Researcher: A tryptophan on a helix near the N-terminus stands out in this site. The target is a bacterial phage head-tail joining protein domain-containing protein: MPDLLQTGSDWLADQLKTHASRQVVYRRGALQVAVQATVGRTLLKLDDGYGGVRMEWTDRDFLIQAADLVLGSTPTLPERGDLIRETQGAKTFVYEVMAPGKEPPWRWSDVFRKVLRIHTKQVGIE

The starting binder is a 90-residue helical miniprotein: SEYASPGMSKKELERLIVRLDSVLAKRELFEEIAMSVSKKDLRFFIAFIREVLKRMDELGMNGKYYKRAKKRMRKAIKYLEKVLEEKDAQ

The two are predicted to dock like this:
């Protein structure tokens, strides 16, 4: 049986999908898919065990279920240069997947590898 | 100091804490979740947050960010307990 930290992590991901997601369009070249995403900012570097927390914030993170990220018919992991388009009212904000510092452009948000956390910077408004 | 649970490293717990804290910090989202779920899920959510707090204390997570996250988690438990009491009274 998974322990409470594991089951709680799964439960939380499901609540976020249910209550906090909005549709965005994930794009790589000519391929795109509309997916549900939650948004936020992330602390990129965490505690090293010496009583402090080193923080570096992204402009915007998108949390997307890995199973939903399918371009064409191919399950896909994020790559630098991919675009995410989020429409808010009459404006569409365009974000580019990027690798801040020495960090990867994305990471698993949870231990069960259900949710991608994708690091982006805003690159335009359309 | 070396693990949070059989299947979870300290680094994985750190990522879980950031995700949980971001949900708790978004007041409308947190309150919507709390009001929409069953009493069973409320008890589960409370137990989950308590377990995160317990593991944070056992692993000595006392940096500035973690102290604030723990404070927010304790406030969240109080709110969830209040919601549970209100549902029990109906």
């Amino acid at each position: 049986m998974p322990d409470l930290l594991q089951t709680g992590s799964d439960w939380l991901a499901d609540q976020l999908k249910t209550h906090a997601s909005r549709q965005v369009v994930y794009r790589r070249g000519a391929l795109q898919v509309a997916v549900q995403a939650t948004v936020g900012r992330t602390l990129l570097k965490l505690d090293d065990g010496y009583g402090g927390v080193r923080m570096e914030w992204t402009d915007r993170d998108f949390l997307i279920q890995a199973a939903d990220l399918v371009l064409g018919s191919t399950p896909t992991l994020p790559e630098r240069g991919d675009l995410i388009r989020e429409t808010q009212g009459a404006k569409t904000f365009v974000y580019e997947v990027m690798a801040p510092g020495k960090e990867p452009p994305w990471r698993w948000s949870d231990v069960f590898r259900k949710v991608l956390r994708i690091h982006t910077k805003q690159v335009g408004i359309e | 100091s070396e693990y949070a649970s059989p299947g979870m490293s300290k680094k994985e717990l750190e990522r879980l804490i950031v995700r949980l804290d971001s949900v708790l910090a978004k007041r409308e989202l947190f309150e919507e979740i709390a009001m929409s779920v069953s009493k069973k899920d409320l008890r589960f959510f409370i137990a989950f947050i308590r377990e995160v707090l317990k593991r944070m204390d056992e692993l000595g997570m006392n940096g500035k960010y973690y102290k604030r996250a723990k404070k927010r988690m304790r406030k969240a438990i109080k709110y969830l307990e209040k919601v549970l009491e209100e549902k029990d009274a109906q």

Modeller: That tryptophan is the target's W11, which lies against the binder's third helix. Every structure here is a model, and every verdict on binding is computed from it rather than measured.

Researcher: The first mutant is R19F, in binder helix 1. The arginine hydrogen-bonds to target S9 and S109 and rests on target L16. How does it fare?

Modeller: It outperforms the start in silico and becomes the working design. The pose shifts, and F19 lies against target L12, A13, L16 and D110. A ring probably suits this largely nonpolar patch better than a charge does.

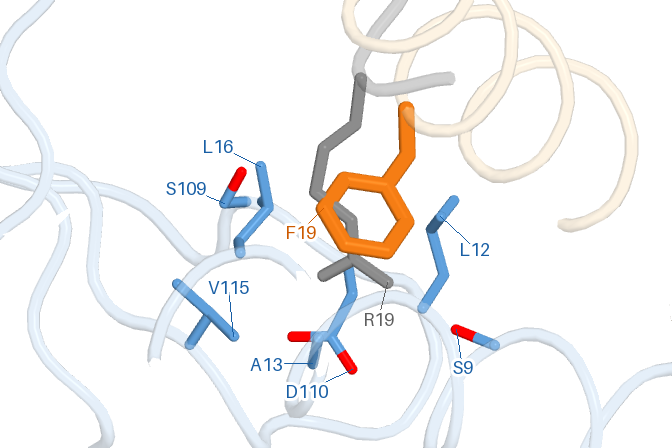
R19F near target S9, L12, A13, L16, S109 and D110, with the old side chain gray, the new one orange and the target blue. The close-ups each come from a single predicted structure, whose polar contacts are dashed; the text counts only contacts that most of the models share.

Researcher: What about I33A/F48W? I33, in helix 2, touches target Q15 and H19, while F48, in helix 3, covers target L5 and G8.

Modeller: That is a large predicted loss, with no reliable placement of the binder. Alanine may leave a gap, or tryptophan may crowd the target helix, but neither explanation can be checked.

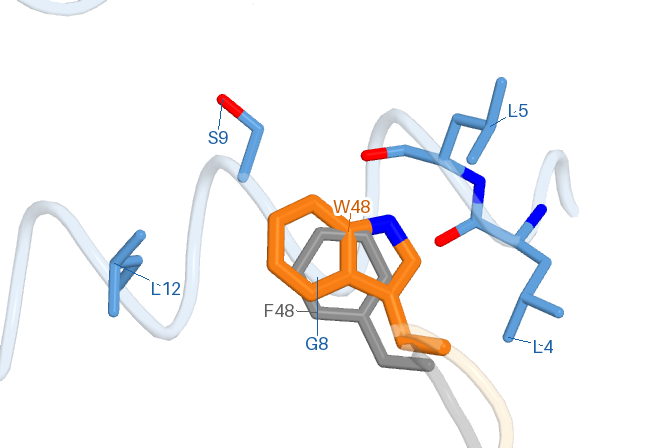
F48W beside target L4, L5, G8, S9 and L12.

Researcher: And A4P/F45W? A4, in the opening loop, has no lasting target contact, and F45, in helix 3, meets target W11 and L12.

Modeller: The pair ranks higher and is carried forward. P4 makes no stable contact, W45 keeps the same partners, and binder D41 gains a hydrogen bond to target W11. The broader ring may fit more snugly, though the proline could also contribute.

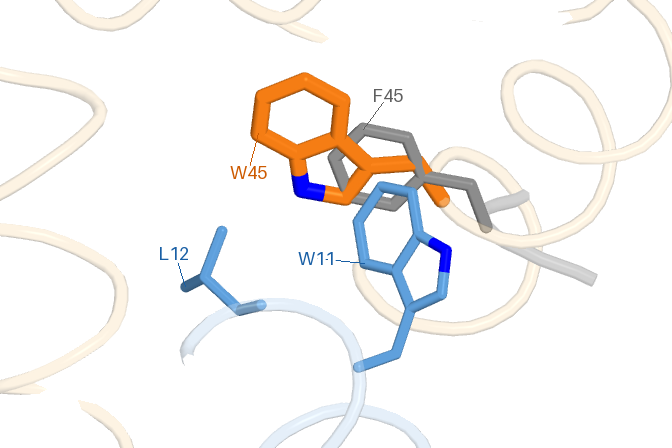
F45W beside target W11 and L12.

Researcher: Next is F19E/V52Y. F19 now sits against target L12, A13, L16, S109 and D110, and V52, in helix 3, grazes target L5.

Modeller: It comes out far behind in the prediction. Y52 reaches L5, but E19 only skims the patch. Losing the ring and putting an acid near target D110 plausibly both hurt, although the tyrosine may share the blame.

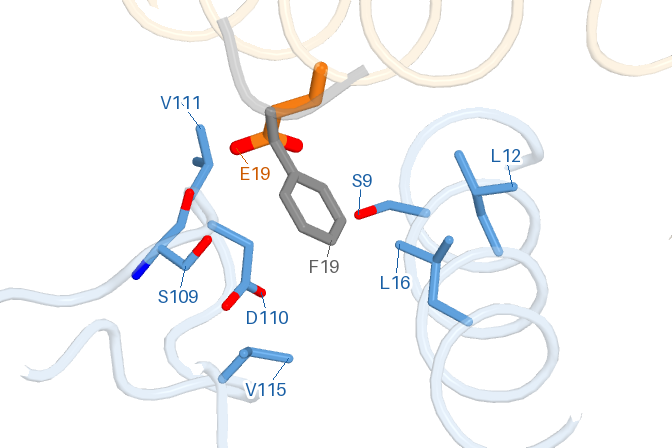
F19E among target S9, L12, L16, S109 and D110.

Researcher: How does F19K/V52A do, replacing the same ring and the same valine?

Modeller: It also ranks far lower. The pose moves, K19 hardly reaches target L12, and A52 only brushes target L5. With either charge at 19 the ring's packing disappears, a likely cause even though position 52 changes too.

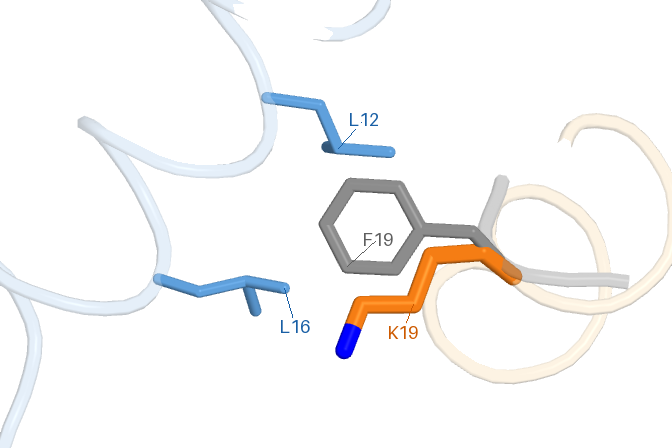
F19K near target L12 and L16, with the old binder laid onto the new pose.

Researcher: Then S22E/R55M. S22, in helix 1, is just within reach of target R117, and R55, in helix 3, leans on target L5.

Modeller: The pair is predicted to be harmless but no help, so the working design stands. E22 forms a salt bridge with R117, while M55 has little contact with L5. The changes may cancel, or both may matter little.

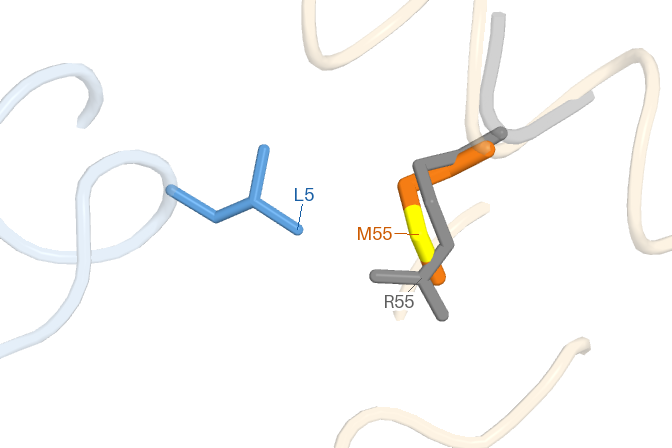
R55M beside target L5.

Researcher: What does V23L do alone? That helix 1 valine nestles against target L12 and L16.

Modeller: It underperforms in silico. Leucine keeps both partners, but binder S36 loses contact with target H19. Perhaps the space is already full, and a longer side chain nudges the neighboring helix away.

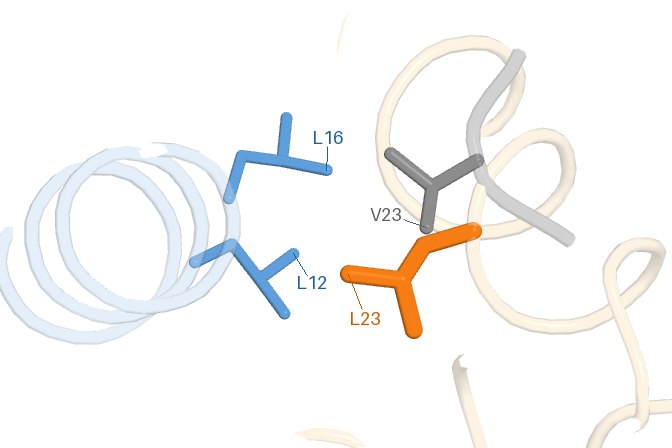
V23L beside target L12 and L16.

Researcher: F44K/W45L changes two helix 3 rings. F44 spans target L4, T7, G8 and W11, and W45 meets W11 and L12. What happens?

Modeller: The prediction is a large loss. K44 merely grazes L4, and L45 keeps W11 but loses L12. Broad rings probably cover this face better, especially over G8, which has no side chain to shield the backbone.

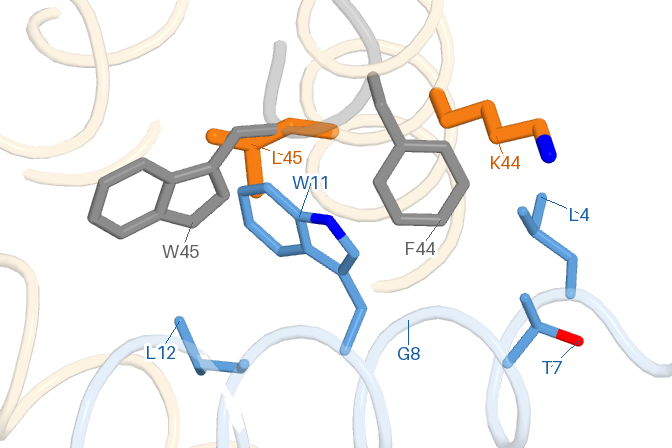
F44K/W45L along target L4, T7, G8, W11 and L12.

Researcher: And V37S/V52W? V37, in the loop after helix 2, lightly touches target W11, Q15 and H19, and V52 sits at the edge of target L5.

Modeller: It falls far behind in the prediction. S37 only brushes W11. W52 rests on L5, but binder F48 loses that leucine and D41 loses its hydrogen bond to W11. The new ring may displace a useful neighbor, though the serine cannot be ruled out.

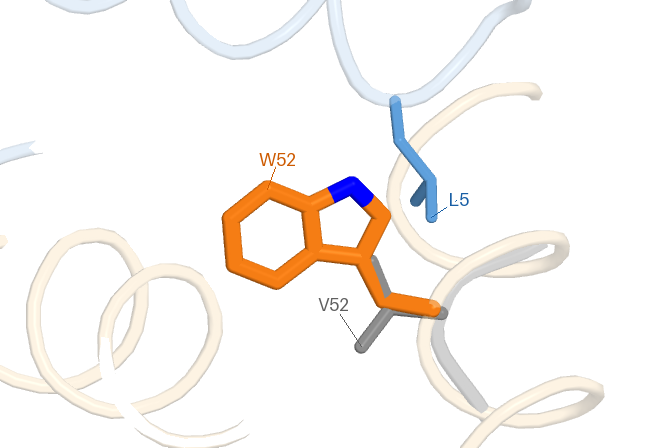
V52W beside target L5.

Researcher: V23Y returns to the valine against target L12 and L16. Where does it rank?

Modeller: Much lower. Tyrosine touches both leucines, but binder S36 loses target H19, D41 its bond to W11, and W45 its contact with L12. Leucine costs something here and tyrosine more, which suggests a size limit.

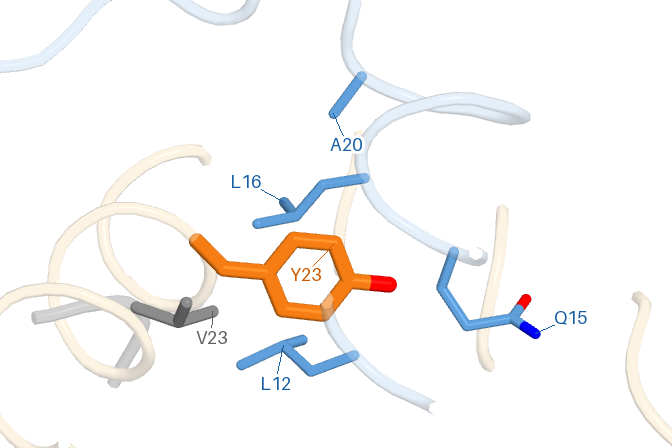
V23Y among target L12, Q15, L16 and A20.

Researcher: What of S22D/S36Q/V37H? S22 is close to target R117, S36 in helix 2 rests on H19, and V37 skims W11, Q15 and H19.

Modeller: Together they are predicted to be very harmful. D22 makes a salt bridge with R117, Q36 hydrogen-bonds to H19, and H37 bonds to Q15 and lies on W11. However, binder D41 loses W11 and I33 loses Q15. The added polar contacts may not repay the disturbed packing.

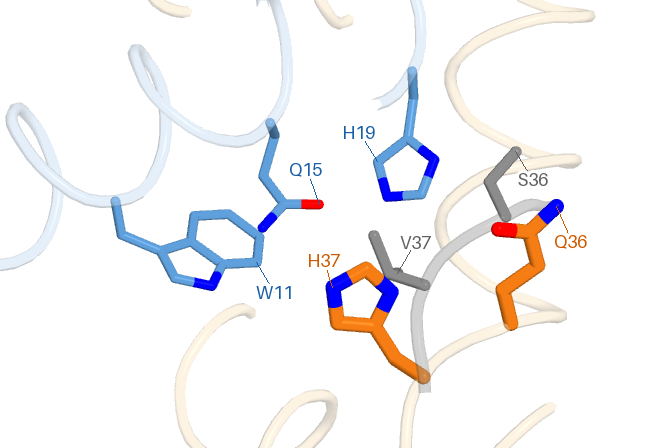
S36Q and V37H beside target W11, Q15 and H19.

Researcher: Next is A47G/E51D, in helix 3. A47 grazes target L4, and E51 lies along L4 and L5.

Modeller: It underperforms badly in silico. Both positions keep their partners, so the contacts do not explain it. Glycine and aspartate are poorer helix formers than the residues they replace, which might loosen the helix.

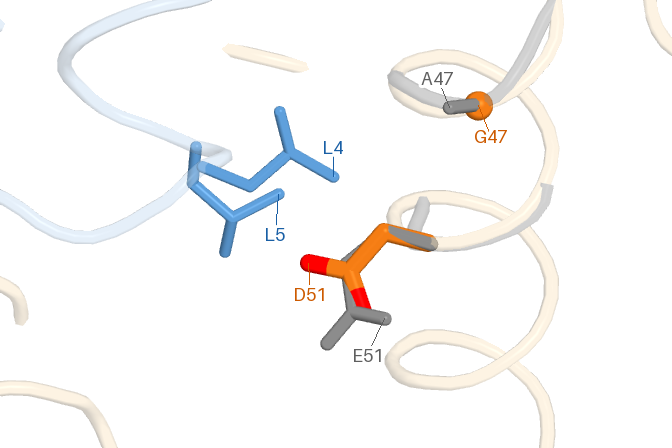
A47G/E51D beside target L4 and L5.

Researcher: And F19S/E32S/E51F? F19 covers the patch around target L12 and A13, E32 in helix 2 brushes H19, and E51 meets L4 and L5.

Modeller: This mutant ranks lower. S19 scarcely reaches L12, S32 has no stable contact, and F51 keeps both leucines. Losing the ring at 19 is again a plausible cause, though not an isolated one.

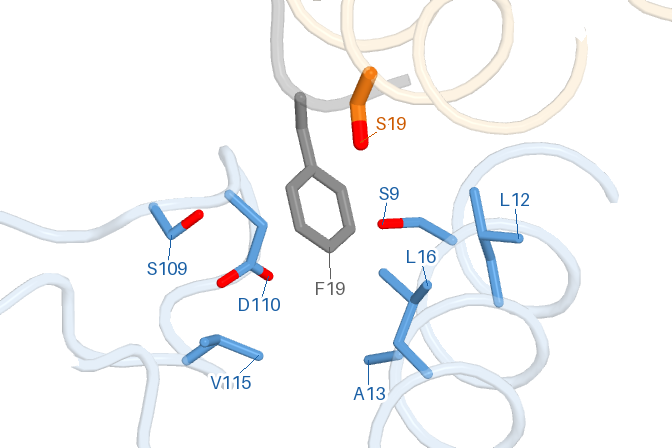
F19S near target S9, L12, A13, L16, S109 and D110.

Researcher: How about L16V? The binder's L16, in helix 1, rests on target L5.

Modeller: That is a predicted loss. Valine gives up L5 and only grazes target V111, probably because it is too short to bridge the gap.

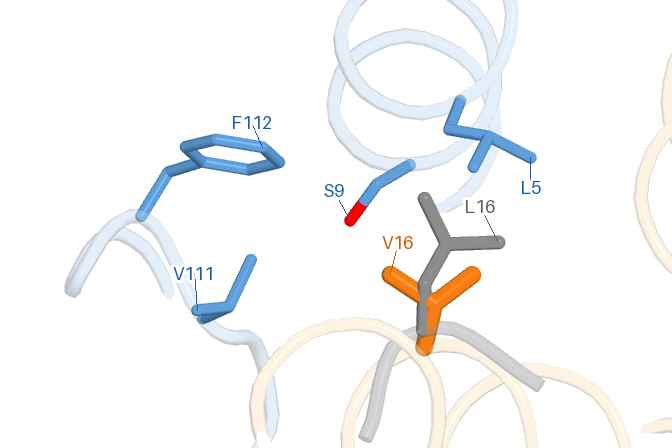
Binder L16V near target L5, S9, V111 and F112.

Researcher: Then P6S/E32N/A47M. P6, in the opening loop, has no lasting target contact, while E32 and A47 lightly touch target H19 and L4 respectively.

Modeller: It comes out ahead in the prediction and becomes the working design. S6 hydrogen-bonds to target D3 and touches L5, M47 settles on L4, and N32 still only brushes H19. Fuller coverage of the target's N-terminal end may be the reason, but no single replacement can take the credit.

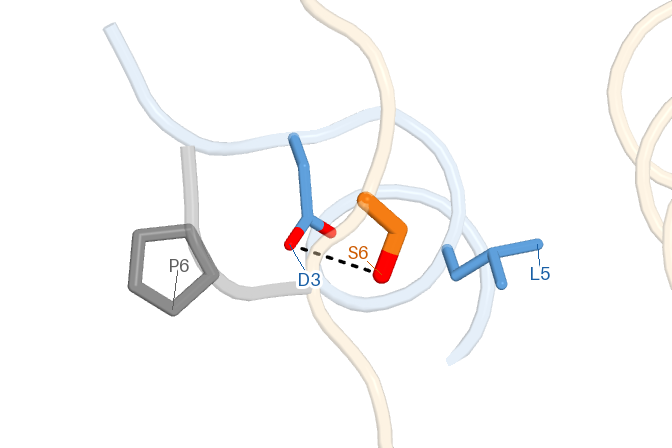
P6S beside target D3 and L5, with the old binder laid onto the new pose.

Researcher: What about L13V/K26R? L13, in helix 1, grazes target L5, and K26, in the following loop, skims target V39 and G40.

Modeller: It is a predicted gain, and both replacements are kept. V13 makes no stable contact, R26 hydrogen-bonds to the backbone of V39, and binder M8 gains target V111. Arginine's several donors may suit that strand, though the valine could help indirectly.

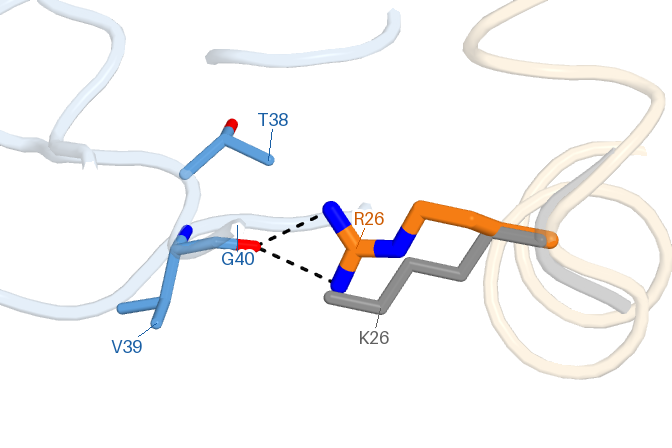
K26R beside target T38, V39 and G40.

Researcher: Which design is best overall?

Modeller: That last mutant, which combines A4P/P6S/L13V/R19F/K26R/E32N/F45W/A47M. It ranks far above the start, with a confidently predicted interface. Its sequence is: SEYPSSGMSKKEVERLIVFLDSVLARRELFENIAMSVSKKDLRFWIMFIREVLKRMDELGMNGKYYKRAKKRMRKAIKYLEKVLEEKDAQ

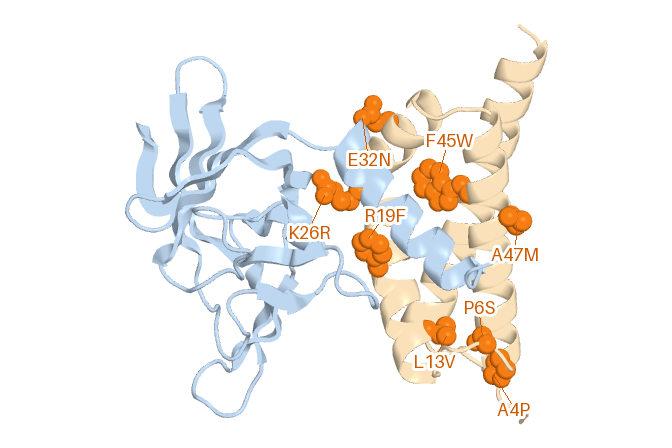
The whole final complex, with the target pale blue, the binder pale orange and the side chains that differ from the start as orange spheres.

Researcher: So what does this target want from a binder?

Modeller: The predictions favor close nonpolar coverage of its N-terminal helix. On the binder, that means phenylalanine at 19 against target L12, A13 and L16, and rings at 44, 45 and 48 along the face from L4 to L12. Size matters beside them: valine does best of those tried at 23, and leucine beats valine at 16. Binder M8 on target V111 and F112, M47 on L4, D41 bonded to W11 and R26 bonded to the V39 backbone round out the modelled interface, though none is tested alone.

The predictions disfavor bulk at 23 and shortening at 16. From combined replacements, they also argue against charged or small residues at 19, stripping the rings from 44 and 45, and weak helix formers in helix 3. No mutant that changes V52 or adds a salt bridge to target R117 comes out ahead in the prediction, so an extra contact is no reason to disturb the packing already there.